Biochemist: The target is the PadR N-terminal domain-containing transcription regulator from Actinomycetes, possibly just one domain of it: MSIRNGLLALLAERPMYGYQLRAEFESRTGSTWPLNIGQVYTTLRRLERDGLVEGDEDPGPQAPAGGEGRGIVYRLTAAGHAAARNWWTKPVSRRTAGRDELAIKLALAVTEARR

The starting design is a 93-residue minibinder: MKKEFKAELKGDELIVFFNVEKDDGMSVNFDTDLPFDANKKRDYNVLWNMFYYAVQDLGNDKEILKDVKEFLEKFIKELKKKAKKEKKKKHHQ

The predicted pose of the binder on its target:
Amino acid sequence: MSIRNGLLALLAERPMYGYQLRAEFESRTGSTWPLNIGQVYTTLRRLERDGLVEGDEDPGPQAPAGGEGRGIVYRLTAAGHAAARNWWTKPVSRRTAGRDELAIKLALAVTEARR
Amino acid sequence: MKKEFKAELKGDELIVFFNVEKDDGMSVNFDTDLPFDANKKRDYNVLWNMFYYAVQDLGNDKEILKDVKEFLEKFIKELKKKAKKEKKKKHHQ
Repeated sequence: MSIRNGLLALLAERPMYGYQLRAEFESRTGSTWPLNIGQVYTTLRRLERDGLVEGDEDPGPQAPAGGEGRGIVYRLTAAGHAAARNWWTKPVSRRTAGRDELAIKLALAVTEARR
Repeated sequence: MKKEFKAELKGDELIVFFNVEKDDGMSVNFDTDLPFDANKKRDYNVLWNMFYYAVQDLGNDKEILKDVKEFLEKFIKELKKKAKKEKKKKHHQ
């Protein structure tokens, strides 16, 4: 799915908190695919289960004031980096899902030069 | 205002429902399932992050924050109790 691969590509650039990852995805794709916080954490948990991402607790400013949880910084594993590289080299399907994936690939590729 | 929270652990998957529609038009909705291990402290932090940042998207509304905190505290207490029970059962069996 293109959201999953988009998040892998972003994490390949640098580690991020989940809320930063959502903000970065929306910024880089011009908000064409709105991504709520539930979708981000669901996707990250599935990526962790699959061994592509890992998260570390961090007492930084991401934790809400007075909240019970801590912020979590996410990064790619070695397998995650391999998956991101494979995604960049893979032909995009012509189905409807492939159209969204191509648009996401182009948006991320174009905005990478802005860094 | 429409406000509803649900959560349930089924095996190794947590099913989560969050729906808030404020009178001013702000809204957040998610209905999803994610891998969850009740024996890992970090997985509880994931759950807190999901709900607290959802409240942040709703303008950090204090009534919603209070309700979320109450809901999650109760739910997590039950999950930890069940996880403790399952560890003892595996030890005896």

Where do they meet?

Structural biologist: The site spans target helices bearing Y19, R22, Y41, R45, R46, E48 and R49, strand residues G55, E57 and I72, and a loop around P64 to G71. The binder covers it mainly with its third strand and first helix. None of these binders has been made or tested, so all structures and binding effects are predictions.

Biochemist: Binder N45, in the first helix, hydrogen-bonds to target E57 and the R70 backbone. What does N45D do?

Structural biologist: Predicted binding holds level. Aspartate loses both bonds and puts negative charge beside target E57, perhaps offset by a new salt bridge from binder K41 to E57. Only improvements enter the baseline, so N45 stays.

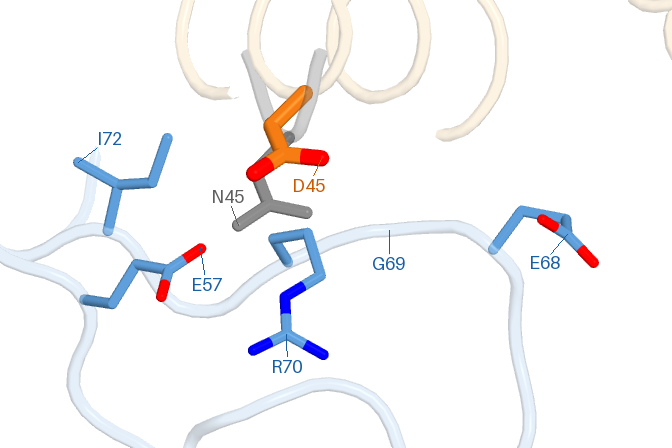
N45D, with the old side chain gray, the new one orange, and target E57, G69 and R70 among the blue residues. Each close-up shows one of several predicted models, with close polar atoms joined by dashes; a bond that most other predictions lack is treated as absent in the text.

Biochemist: Binder N29, on the third strand, makes a backbone hydrogen bond to target N36. What about N29L?

Structural biologist: The calculation is indifferent. Leucine keeps that bond, which needs no particular side-chain group.

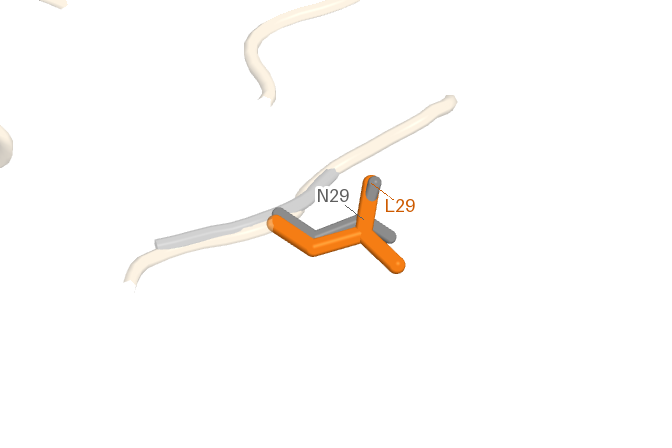
N29L, with no target residue near enough to show.

Biochemist: And K41M, where the binder's first helix only grazes target E57?

Structural biologist: The modelled interface is no better or worse. Methionine finds no lasting contact, suggesting a peripheral position.

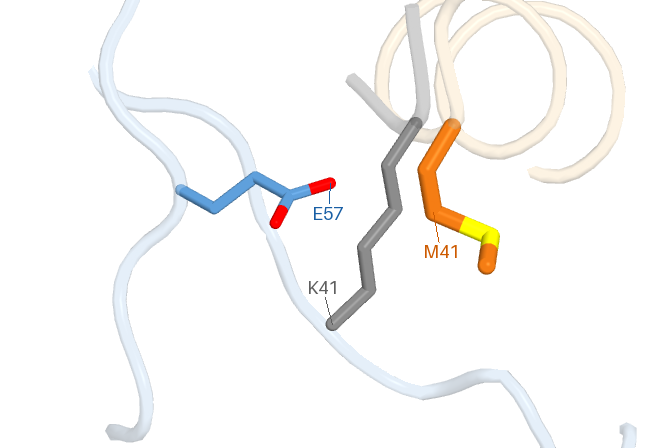
K41M beside target E57.

Biochemist: Binder D43, in that helix, forms a salt bridge with target R45. How does D43E fare?

Structural biologist: It ties with the baseline. The longer acid still pairs with R45, so either reach seems adequate.

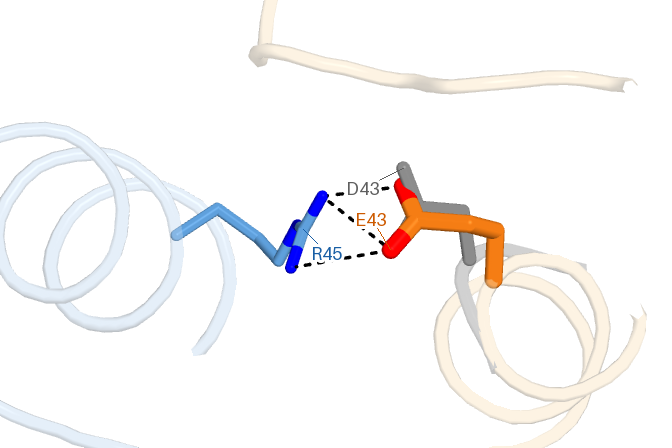
D43E with target R45.

Biochemist: In the binder's second helix, K69 brushes target E68. What follows from K69R?

Structural biologist: Expected binding hardly moves. Arginine adds a salt bridge to target E68 and a hydrogen bond to the G66 backbone, so the contacts don't explain the tie.

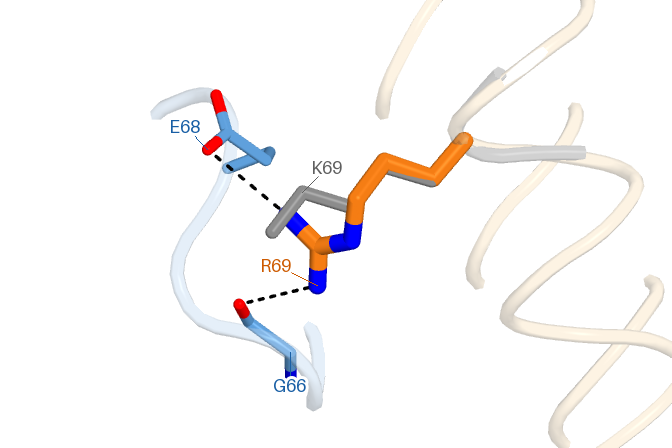
K69R near target G66 and E68.

Biochemist: What about N29E, at the binder's backbone link to target N36?

Structural biologist: That design is neither favored nor disfavored. The link survives, and the added charge finds no target partner.

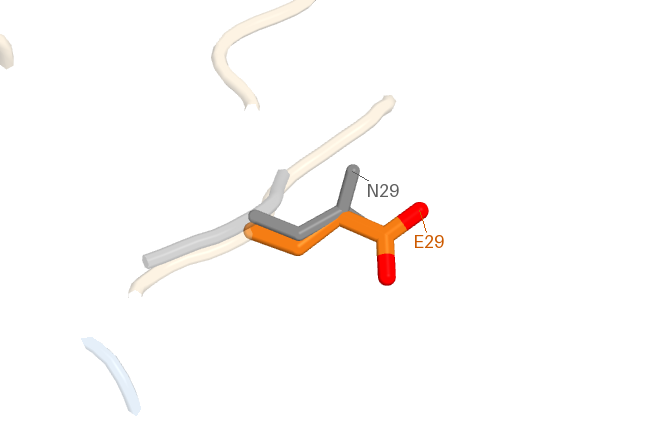
N29E, without any target residue in drawing range.

Biochemist: Binder R42, in the first helix, pairs with target E48, hydrogen-bonds to the G55 backbone and lies against G55 and E57, near positive R45. What does R42K do?

Structural biologist: It is predicted to boost binding, and joins the baseline. Lysine keeps the salt bridge, hydrogen bond and E57 contact, while the close approach to target R45 disappears. That approach returns in a later model, so reduced repulsion is an uncertain explanation. Lysine's smaller charged tip may simply fit better.

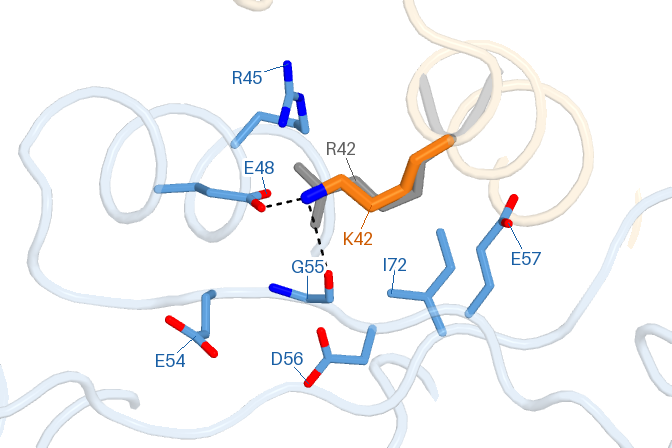
R42K among target R45, E48, G55 and E57.

Biochemist: Further along that helix, binder N49 rests against target Y41, hydrogen-bonding to it and to the R70 backbone. How about N49Y?

Structural biologist: The modelled interface deteriorates, so N49 stays. Tyrosine touches target Y41, P64, R70, G71 and I72 and bonds to the R70 and G71 backbones. However, the hydrogen bond to Y41 goes, and binder N45 loses its G69 contact and R70 bond. The ring probably gains its contacts by disturbing how its neighbor meets the loop.

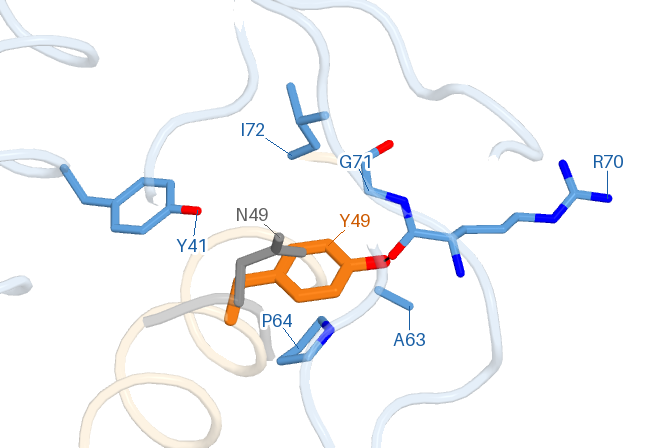
N49Y with target Y41, P64, R70, G71 and I72.

Biochemist: Binder N45 now lies against target G69, R70 and I72, still bonded to E57 and R70. What happens with N45W?

Structural biologist: The calculation has no preference. Tryptophan keeps the E57 hydrogen bond and leans on that residue too, possibly compensating for the lost bond to the target's R70 backbone.

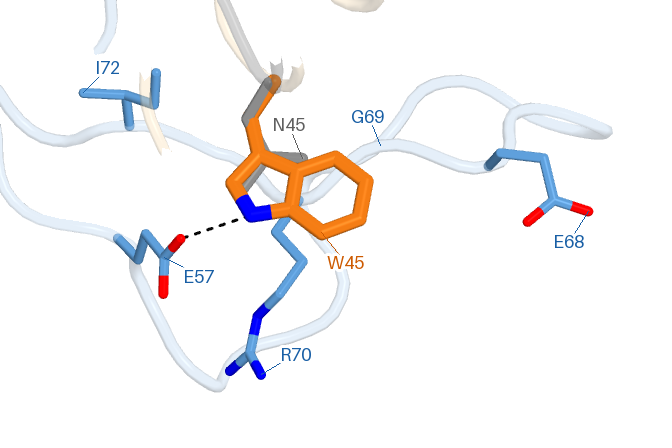
N45W amid target E57, G69, R70 and I72.

Biochemist: On this baseline, binder K69 has a salt bridge to target E68. What does K69R do here?

Structural biologist: Predicted binding is essentially unchanged. Arginine swaps the bridge for a hydrogen bond to the target's A65 backbone, apparently an even trade.

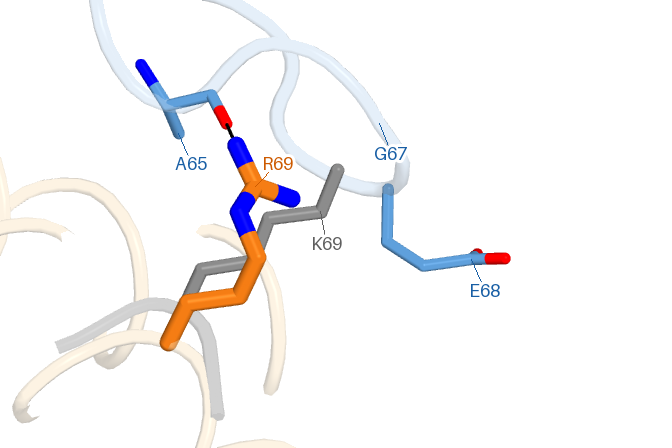
K69R alongside target A65, G67 and E68.

Biochemist: Binder Y53, in the first helix, contacts target Y19, I37, Y41 and P64. What comes of Y53N?

Structural biologist: The calculation favors it, and it is carried forward with R42K. Asparagine still touches target Y19, I37 and Y41 and adds a hydrogen bond to Y41. Binder D57 now bonds to target Y19, and binder M50 reaches target G38. Removing the bulky ring may let the helix settle more comfortably.

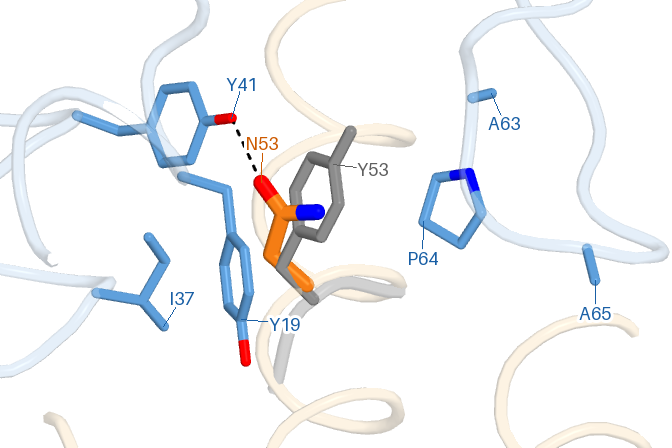
Y53N facing target Y19, I37, Y41 and P64.

Biochemist: With binder N53 set against those target residues, Y19, I37 and Y41, what about N53T?

Structural biologist: It matches the new baseline without replacing it. Threonine keeps the Y41 hydrogen bond and touches Y19 and I37. Binder D57 loses its hold on target Y19, suggesting that interaction is dispensable.

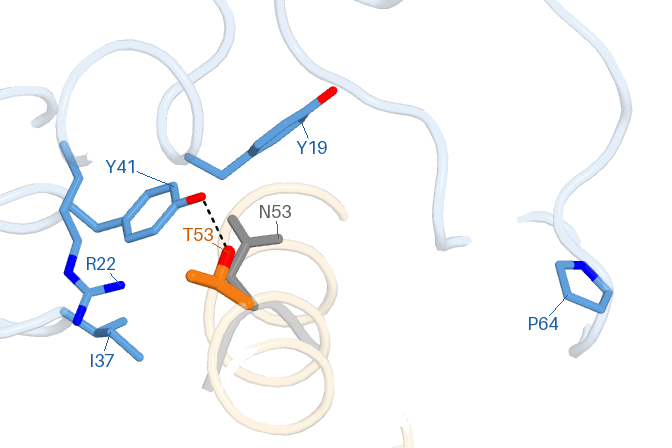
N53T with target Y19, I37 and Y41.

Biochemist: Binder E73, in the second helix, sits near another acid, target E68. How does E73M do?

Structural biologist: The modelled interface holds steady. Methionine removes the charge and only skims E68, so any repulsion there probably costs little.

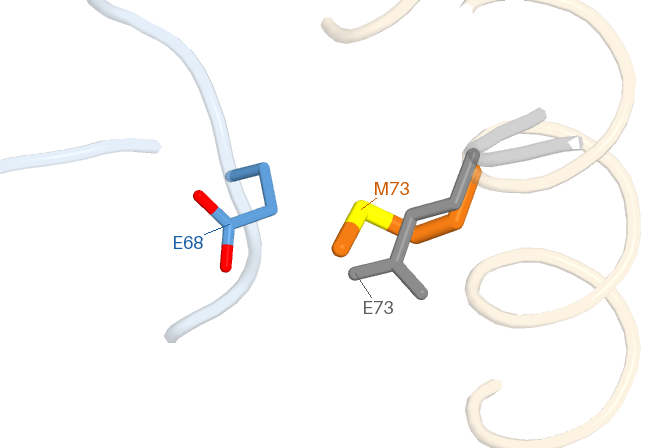
E73M near target E68.

Biochemist: And N29I, putting a branched side chain where the binder's backbone bonds to target N36?

Structural biologist: It is neutral in the calculation. The bond gives way to a faint contact, so even that link appears optional.

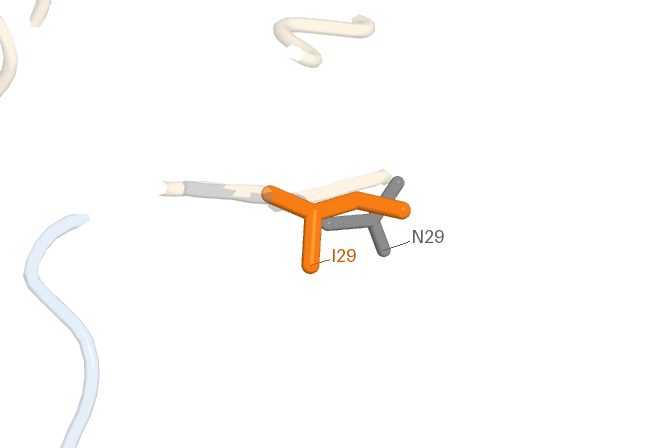
N29I, with no target residue close enough to appear.

Biochemist: E73D shortens the binder acid next to target E68. Does that matter?

Structural biologist: Not to predicted binding. Aspartate has no consistent target contact, again suggesting that this position contributes little.

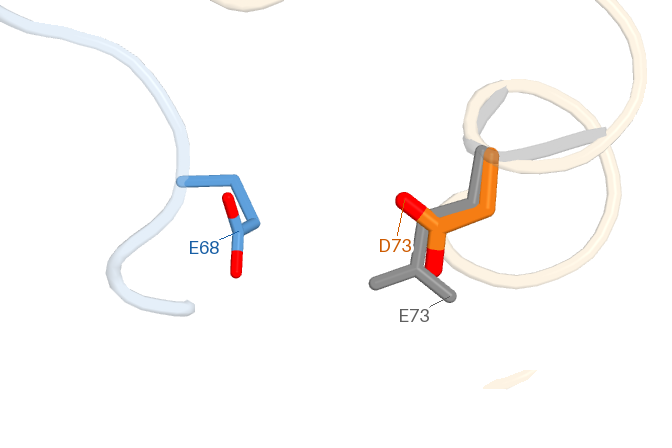
E73D and target E68.

Biochemist: Binder N53 touches target Y19 and I37 and hydrogen-bonds to Y41. What does N53M give?

Structural biologist: A computed tie, so asparagine remains. Methionine contacts target Y19, R22, I37 and Y41 without the hydrogen bond. Since asparagine, threonine and methionine fare alike, the earlier gain more likely reflects losing the ring than making one particular bond.

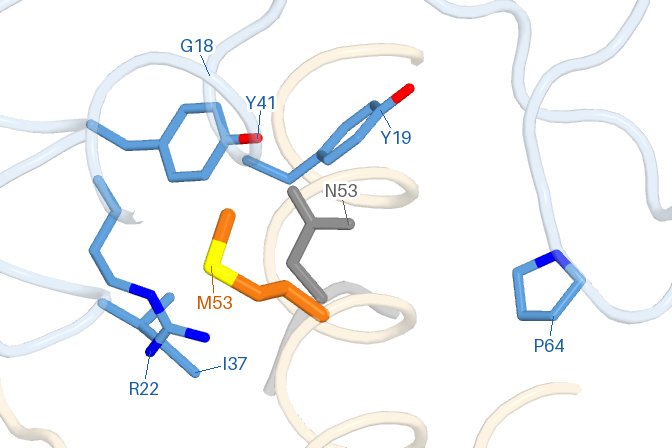
N53M among target Y19, R22, I37 and Y41.

Biochemist: What about K41H, at the binder's glancing contact with target E57?

Structural biologist: Expected binding stays about the same. Histidine is just as marginal a neighbor to E57, consistent with the tolerance for methionine here.

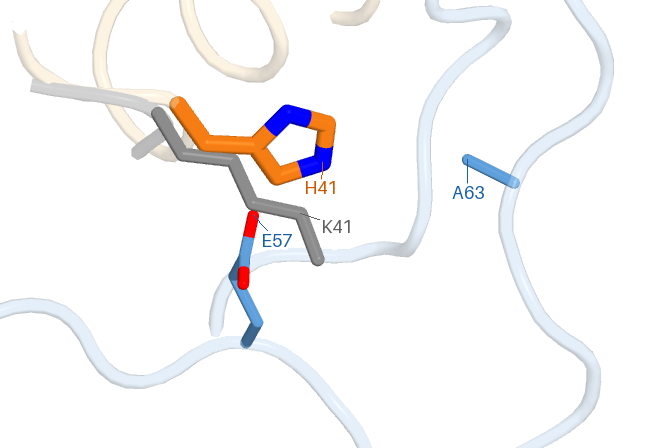
K41H with target E57 and A63.

Biochemist: Binder Y52, in the first helix, lies against target P64 and E68. How does Y52H fare?

Structural biologist: The modelled interface neither improves nor deteriorates. Histidine loses E68 but keeps P64, so a smaller ring against the proline may suffice.

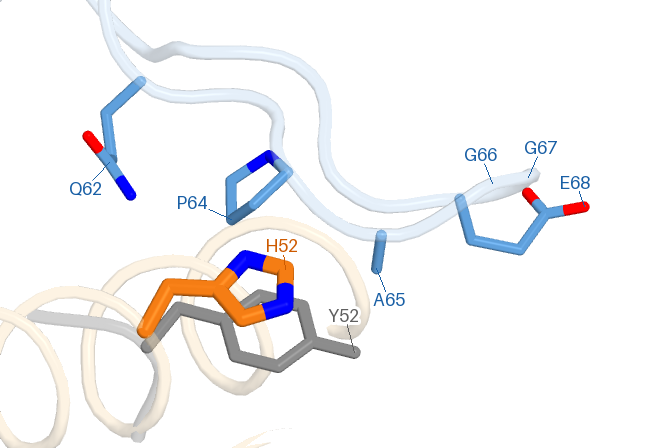
Y52H beside target P64 and E68.

Biochemist: Which design comes out best overall?

Structural biologist: R42K+Y53N, which the calculation favors over the start by a large margin, with a confidently predicted interface: MKKEFKAELKGDELIVFFNVEKDDGMSVNFDTDLPFDANKKKDYNVLWNMFYNAVQDLGNDKEILKDVKEFLEKFIKELKKKAKKEKKKKHHQ

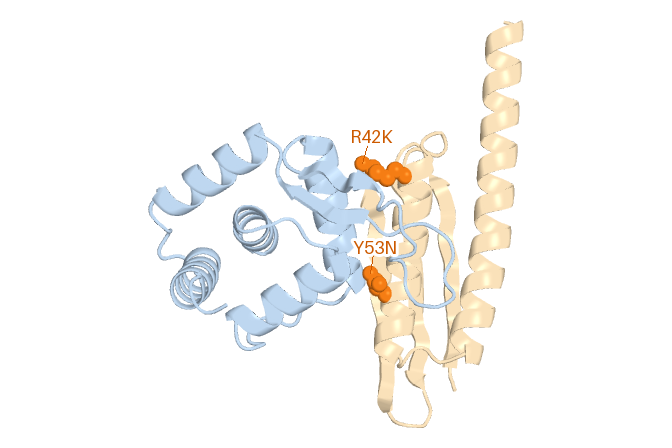
The final complex, with the target pale blue, the binder pale orange, and the changed side chains K42 and N53 as orange spheres.

Biochemist: So what does this target want from a binder?

Structural biologist: The favored model meets the target's arginines with acids: binder E13 with R49, D33 with R46, D43 with R45, and D57 with R22. Binder F30, L34 and P35 supply nonpolar contacts along the strand, as do V46, W48 and M50 along the helix. Of all these, only D43 is varied, so their importance is inferred from contacts.

The predicted gains come from the binder's first helix. The predictions favor lysine over arginine at 42, facing target E48 and G55, and a nonaromatic residue such as asparagine, threonine or methionine at 53, facing target Y19, I37 and Y41. They favor keeping asparagine at binder 49, and avoiding tyrosine at both 49 and 53, even though it reaches more of the target. Binder positions 29, 41, 43, 45, 52, 69 and 73 tolerate the changes tried, but adding a salt bridge or removing a like charge at the edge brings no predicted gain.